The starting design was an 80-residue minibinder set against a DUF3489 domain-containing protein from Sphingomonadales.

Target sequence: MTKETAAKKMPAKAGADIKKSGAFEQLLTRENGASLDELATATGWQPHSCRAFLTGLRKKGWAIERKKREDGTTIWTGSAPAAAGQA

Starting binder sequence: SKLYSLKEVKIFIYNLGGDRETFEMAERLANDGNVSARDFYRIIELMERKLKARLAAGDKEAADSLEVVLETKAEVAANI

All structures and outcomes described here were computed, and none was measured at the bench.

Binder helices 1 and 4 formed most of the interface. On helix 1, Glu8 and Ile11 lay against target Trp45, while Phe12, Asn15 and Leu16 covered the target's helical surface from His48 to Gly56. On helix 4, Asp64, Ser65 and Glu71 met target Arg58, Lys59 and Arg51, respectively. Binder Tyr4, Phe40 and Thr72 gathered around target His48. Each variant was made from the best design so far, called the baseline, and replaced it only if predicted to bind better.

## Variant 1: p.Glu8Asp

Binder Glu8 rested against target Trp45 and Gln46, hydrogen bonding to the Gln46 backbone and to Ser49. Against the baseline, the p.Glu8Asp variant was predicted to bind much more tightly. Asp8 gave up Trp45 but kept both hydrogen bonds, added one to target His48, and bonded to Ser49 through its own backbone. Binder Ile11 also gained contact with Ser49, although Asn15 lost target Gly56. A side chain shorter by one carbon probably placed the carboxylate better at the start of the target helix. This variant became the baseline.

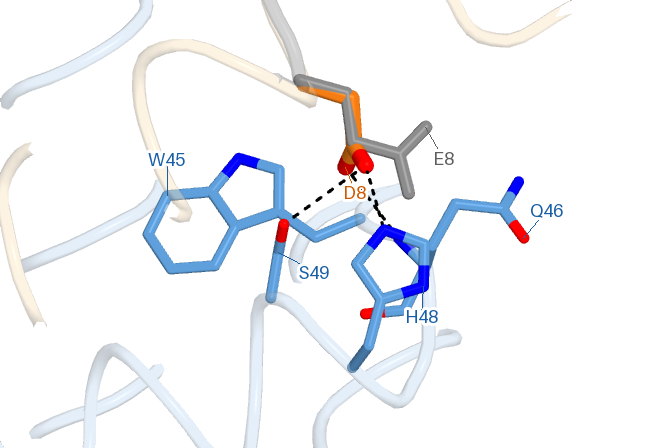
The p.Glu8Asp edit, with the old side chain in gray, the new one in orange, and target Trp45, Gln46, His48 and Ser49 in blue. The close-ups each come from a single predicted structure, whose polar contacts are dashed; the text follows the consensus of the predictions, so the two can differ.

## Variant 2: p.Lys7Tyr + p.Lys10Tyr

On binder helix 1, Lys7 grazed target Lys13, and Lys10 lay against the like-charged target Lys9. Replacing both with tyrosine had essentially no effect on predicted binding. Tyr7 only brushed target Asp17, Lys20 and Trp45, and Tyr10 found no lasting partner. Any charge repulsion at this edge had apparently cost little.

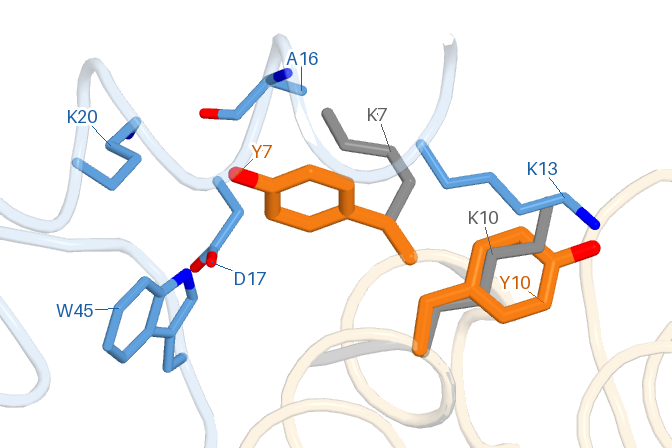
The p.Lys7Tyr + p.Lys10Tyr edits, with target Lys13, Asp17, Lys20 and Trp45.

## Variant 3: p.Tyr14Trp + p.Glu75Trp

Binder Tyr14, on helix 1, had no stable target contact, whereas Glu75, on helix 4, formed a salt bridge with target Arg51. Relative to the baseline, the two tryptophans were predicted to be detrimental. Trp14 remained unengaged, and Trp75 leaned on target His48. That packing may have been a poor exchange for a charge pair, but neither edit was tested alone.

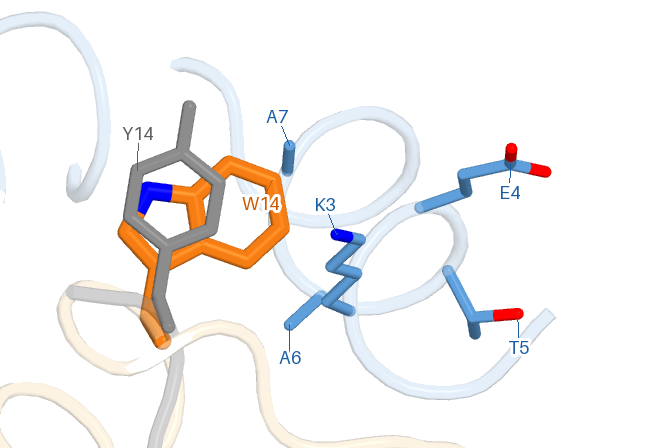
The p.Tyr14Trp edit, with target residues Lys3 through Ala7.

## Variant 4: p.Phe12Ile + p.Glu27Trp

Binder Phe12 covered target His48 and Ala52, and Glu27, on helix 2, paired with target Lys9. This variant was predicted to bind far more weakly than the baseline. Ile12 reached only His48, Trp27 held no contact, and binder Asp8 lost its hydrogen bond to His48. Reduced packing, the missing salt bridge or both could have been responsible.

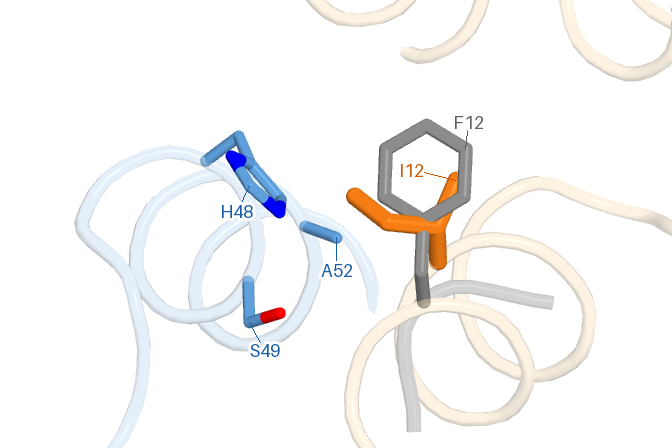
The p.Phe12Ile edit, with target His48, Ser49 and Ala52.

## Variant 5: p.Phe12Ile

Here the binder's Phe12 ring, lying over target His48 and Ala52, was replaced on its own. The edit greatly weakened predicted binding, and the complex could not be modelled reliably. Isoleucine was therefore enough to cause a large loss without p.Glu27Trp, probably because a short, branched side chain cannot cover the same surface as a flat ring.

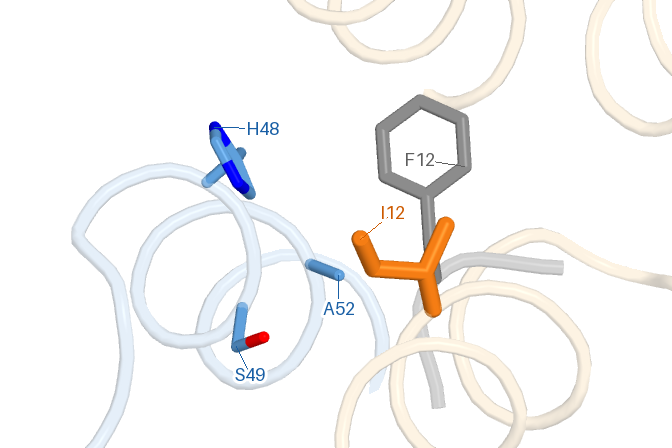
The single p.Phe12Ile edit, shown with target His48, Ser49 and Ala52.

## Variant 6: p.Leu16Phe + p.Ser65Asp

Binder Leu16 sat against target Ala52 and Thr55, and Ser65 hydrogen bonded to target Lys59. Together, the edits were computed to be strongly detrimental to binding. No trustworthy arrangement emerged from which to read new contacts. Phenylalanine may have crowded a site suited to leucine, but the aspartate could also have contributed.

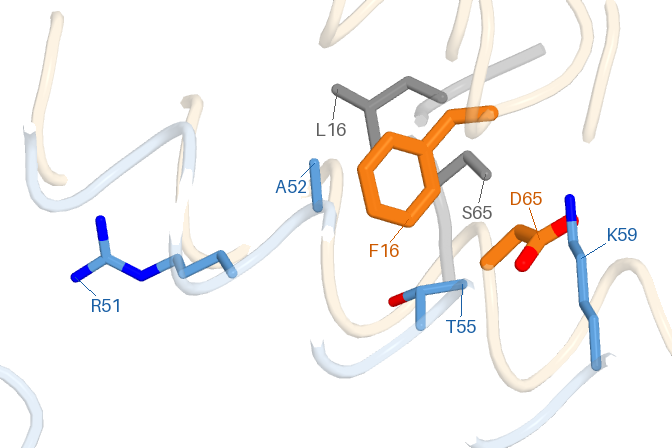
The p.Leu16Phe + p.Ser65Asp edits, with target Arg51, Ala52, Thr55 and Lys59.

## Variant 7: p.Val9Ile + p.Asp64Glu

Binder Val9, on helix 1, had no regular target partner, and in this baseline Asp64 only just reached target Thr55 and Arg58. The variant was predicted to bind more tightly. Ile9 stayed out of contact, while Glu64 packed against both target residues, forming a hydrogen bond with Thr55 and a salt bridge with Arg58. The longer reach of glutamate plausibly helped, though a contribution from Ile9 could not be excluded. Both edits joined Asp8 in the baseline.

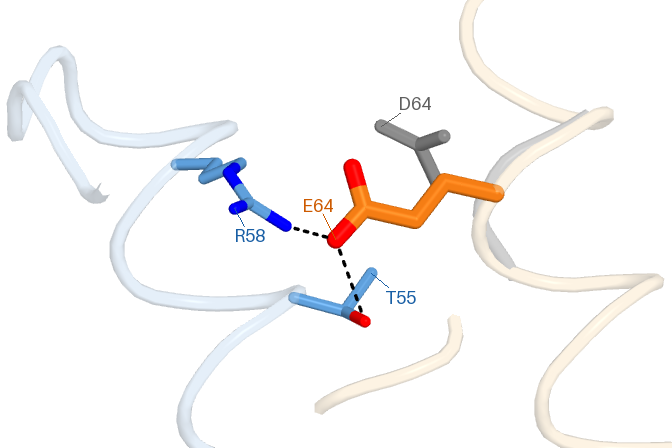
The p.Asp64Glu edit, with target Thr55 and Arg58.

## Variant 8: p.Gly17Glu + p.Glu64Tyr

Gly17, in a binder loop, skimmed target Lys59, while Glu64 held target Thr55 and Arg58. These edits sharply weakened predicted binding. Glu17 gained a salt bridge to Lys59, but Tyr64 kept only packing against Arg58. Binder Ser65 also lost its hydrogen bond to Lys59, and Ile11 parted from target Ser49. The lost polar contacts, perhaps along with the loss of glycine's flexibility, seemed to outweigh the new charge pair.

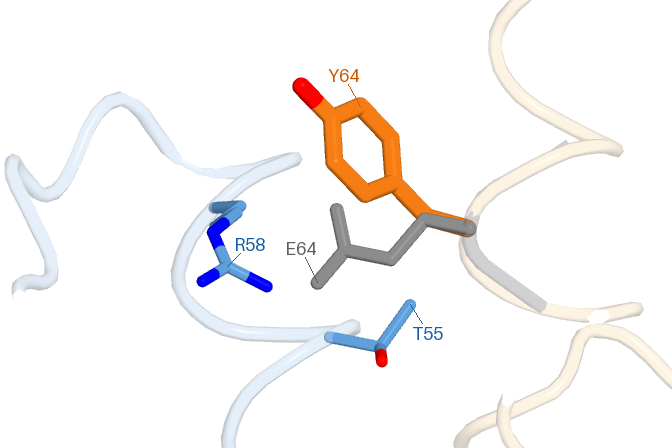
The p.Glu64Tyr edit, with target Thr55 and Arg58.

## Variant 9: p.Ile44Leu

Ile44, on binder helix 3, made no sustained contact with the target. Relative to the baseline, leucine was predicted to be detrimental. Leu44 made none either, yet binder Ile11 lost contact with target Ser49. Altered packing within the binder may have been passed on to the interface.

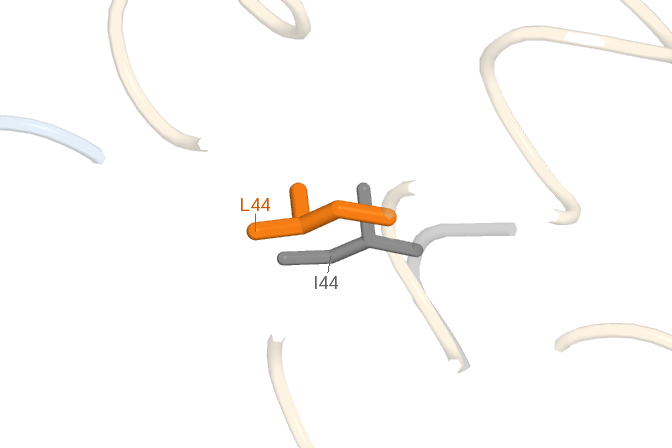
The p.Ile44Leu edit, with no target residue near enough to show.

## Variant 10: p.Asp8Glu + p.Tyr14Lys

Binder Asp8 hydrogen bonded to target Gln46, His48 and Ser49, while Tyr14 was unengaged. Compared with the baseline, the variant was expected to bind much more weakly. Glu8 regained target Trp45 but lost the His48 bond, binder Ile11 slipped off Ser49, and Lys14 found no partner. This largely mirrored variant 1, suggesting that the longer acid was the main cause.

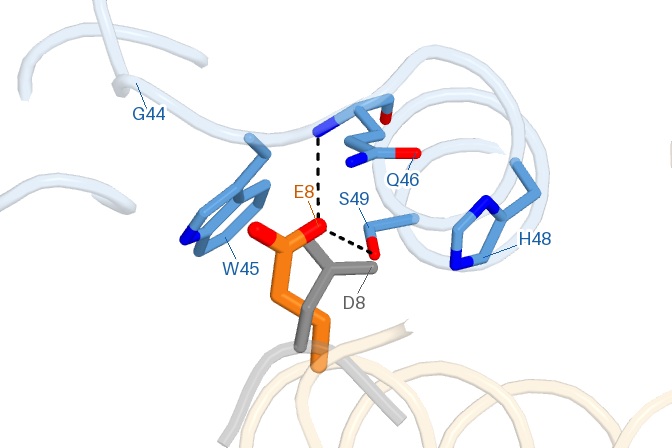
The p.Asp8Glu edit, with target Trp45, Gln46, His48 and Ser49.

## Variant 11: p.Lys52Arg

Lys52, on binder helix 3, had no persistent target contact. Changing it to arginine left predicted binding about the same. Arg52 also stayed clear of the target, and keeping the same charge outside the interface presumably disturbed little.

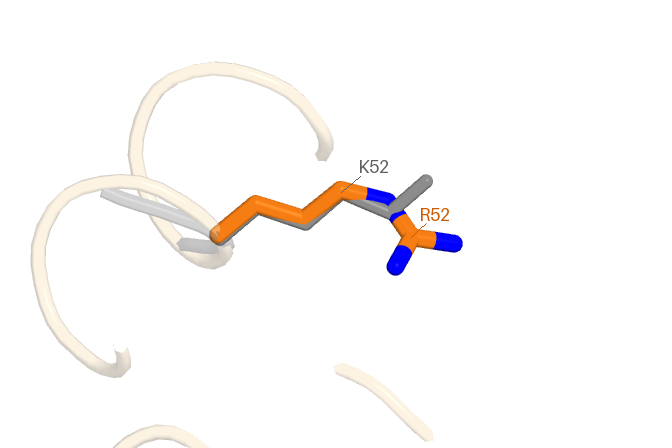
The p.Lys52Arg edit, with no target residue close enough to draw.

## Variant 12: p.Asp8Phe

Phenylalanine replaced binder Asp8, the hydrogen-bonding partner of target Gln46, His48 and Ser49. The edit was predicted to be highly detrimental to binding, and the binder's placement became uncertain. A bulky, nonpolar ring cannot reproduce a carboxylate's hydrogen bonds, which probably explained the loss.

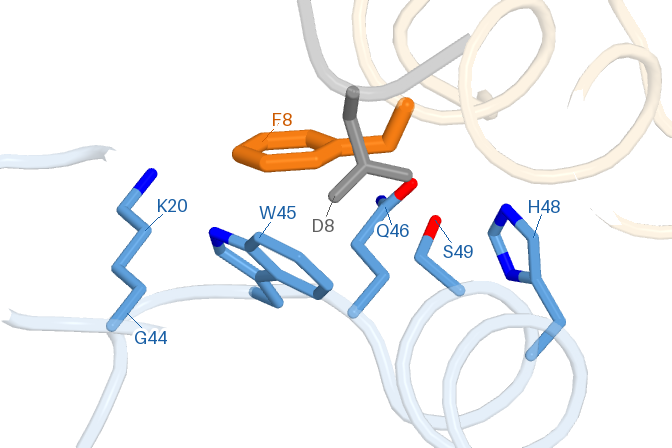
The p.Asp8Phe edit, with target Lys20, Trp45, Gln46, His48 and Ser49.

## Variant 13: p.Asp8Glu + p.Glu61Lys

Binder Asp8, bonded to target Gln46, His48 and Ser49, was lengthened, while Glu61, on helix 4 and in faint contact with target Lys59, had its charge reversed. The variant was predicted to bind far more weakly than the baseline, and it yielded no dependable structure of the complex. Glu8 was again a likely cause, possibly compounded by repulsion between binder Lys61 and target Lys59.

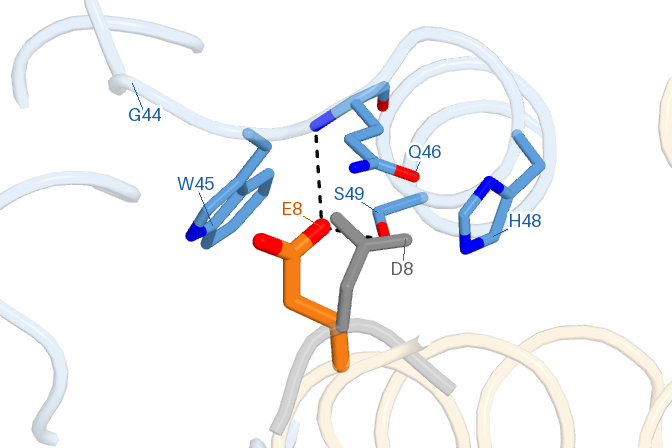
The p.Asp8Glu edit, shown with target Gly44, Trp45, Gln46, His48 and Ser49.

## Variant 14: p.Lys10Tyr

In this baseline, binder Lys10 had no consistent target partner. Tyrosine had no appreciable effect on predicted binding, although its ring settled against target Lys13. As in variant 2, this peripheral position appeared to matter little, even when it offered a new contact.

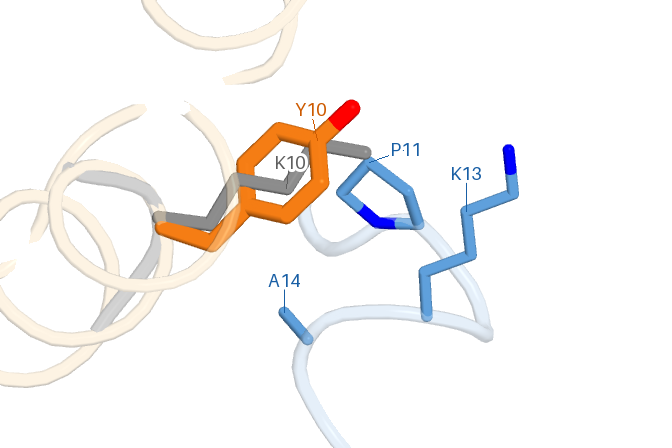
The p.Lys10Tyr edit, with target Pro11, Lys13 and Ala14.

## Variant 15: p.Asp8Ala + p.Phe40Ala

Binder Asp8 bonded to target Gln46, His48 and Ser49, and Phe40, on helix 3, rested against the same histidine. Trimming both to alanine was computed to be severely detrimental to binding, and no reliable binding arrangement remained. Loss of the carboxylate fitted the earlier results at position 8, but this variant could not separate the two edits.

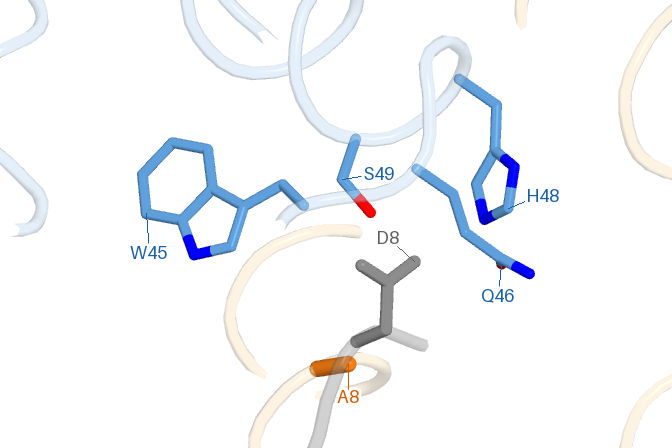
The p.Asp8Ala edit, with target Trp45, Gln46, His48 and Ser49.

## Variant 16: p.Lys7Ser + p.Thr22Val

Neither binder Lys7, on helix 1, nor Thr22, on helix 2, touched the target consistently in this baseline. The variant was predicted to bind more tightly. Ser7 tucked against target Lys13, while Val22 made no lasting contact. Removing a positive charge seemed an incomplete explanation, since Tyr7 had done so in variant 2 without benefit. Serine's small size may have helped, or valine may have acted through the binder's fold. Both edits entered the baseline.

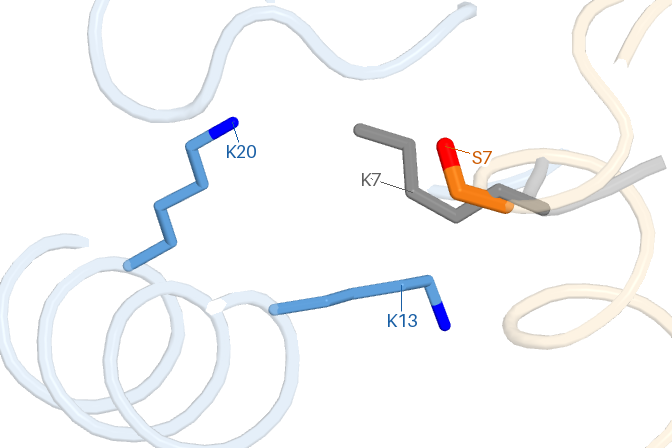
The p.Lys7Ser edit, with target Lys13 and Lys20.

## Variant 17: p.Asp8His

Histidine took the place of binder Asp8 beside target Gln46, His48 and Ser49. The edit greatly weakened predicted binding and left the binder's position unresolved. Histidine can form hydrogen bonds, but it is larger and lacks aspartate's negative charge, so polarity alone was apparently insufficient.

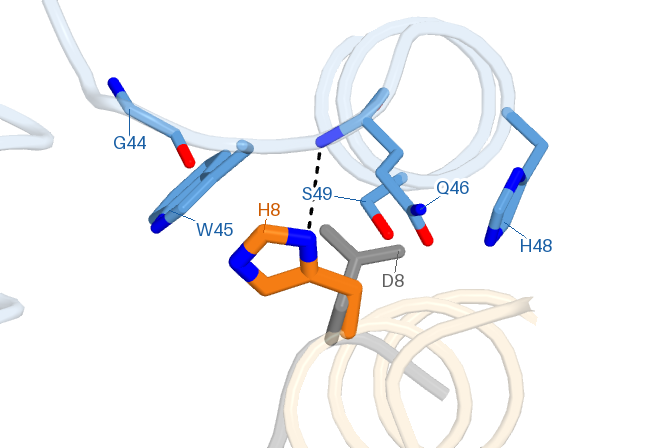
The p.Asp8His edit, with target Trp45, Gln46, His48 and Ser49.

## Variant 18: p.Phe40Ser

Binder Phe40 lay against target His48. Relative to the baseline, serine was predicted to be neutral for binding. Ser40 had no stable target contact, binder Asp8 lost its bond to His48, and Glu75 lost its salt bridge to target Arg51, while binder Tyr4 gained contact with target Gln46. These contacts did not readily explain the unchanged outcome. The ring nevertheless seemed dispensable, pointing to p.Asp8Ala as the likelier cause in variant 15. The edit was not kept.

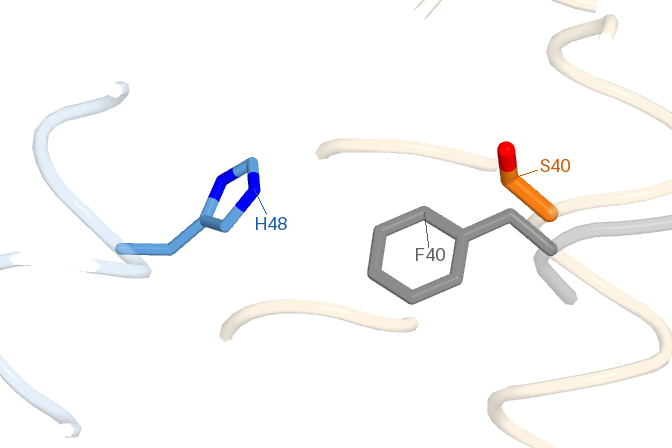
The p.Phe40Ser edit, with target His48.

## The final design

The best design was variant 16, which carried p.Lys7Ser + p.Glu8Asp + p.Val9Ile + p.Thr22Val + p.Asp64Glu. It was predicted to bind far better than the starting design, and its interface was modelled with confidence.

Final binder sequence: SKLYSLSDIKIFIYNLGGDREVFEMAERLANDGNVSARDFYRIIELMERKLKARLAAGDKEAAESLEVVLETKAEVAANI

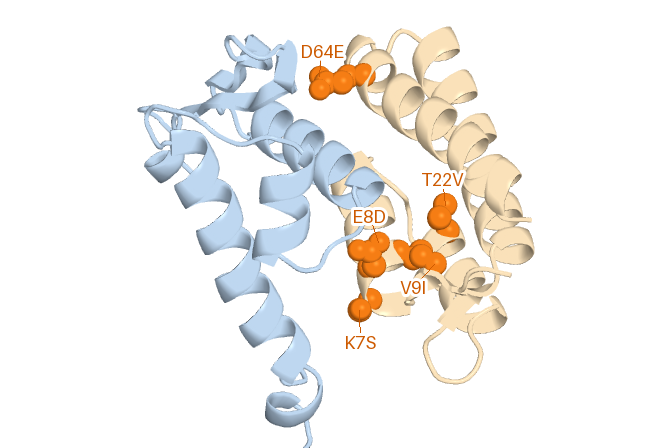
The final complex, with the target in pale blue, the binder in pale orange, and side chains that differ from the start as orange spheres.

The predictions most clearly favored a short acid at binder position 8, where aspartate bonded to target Gln46, His48 and Ser49, and a phenylalanine ring at position 12 against His48. Binder Ile11, Asn15 and Leu16 extended the helix 1 contact surface, and Tyr4, Val68 and Thr72 packed around target His48 and Arg51, though none of these was tested alone. On helix 4, the favored design matched the target's basic residues with acidic or polar side chains: Glu64 for Arg58, Glu71 and Glu75 for Arg51, and Ser65 for Lys59. Support for the longer acid at binder position 64 and the small residue at position 7 came only from paired edits.

The predictions argued against lengthening or replacing binder Asp8, exchanging Phe12 for isoleucine, and assuming that a conservative edit outside the interface, such as p.Ile44Leu, would be harmless. Less conclusively, they also favored keeping bulky aromatic side chains out of binder positions 16, 64 and 75.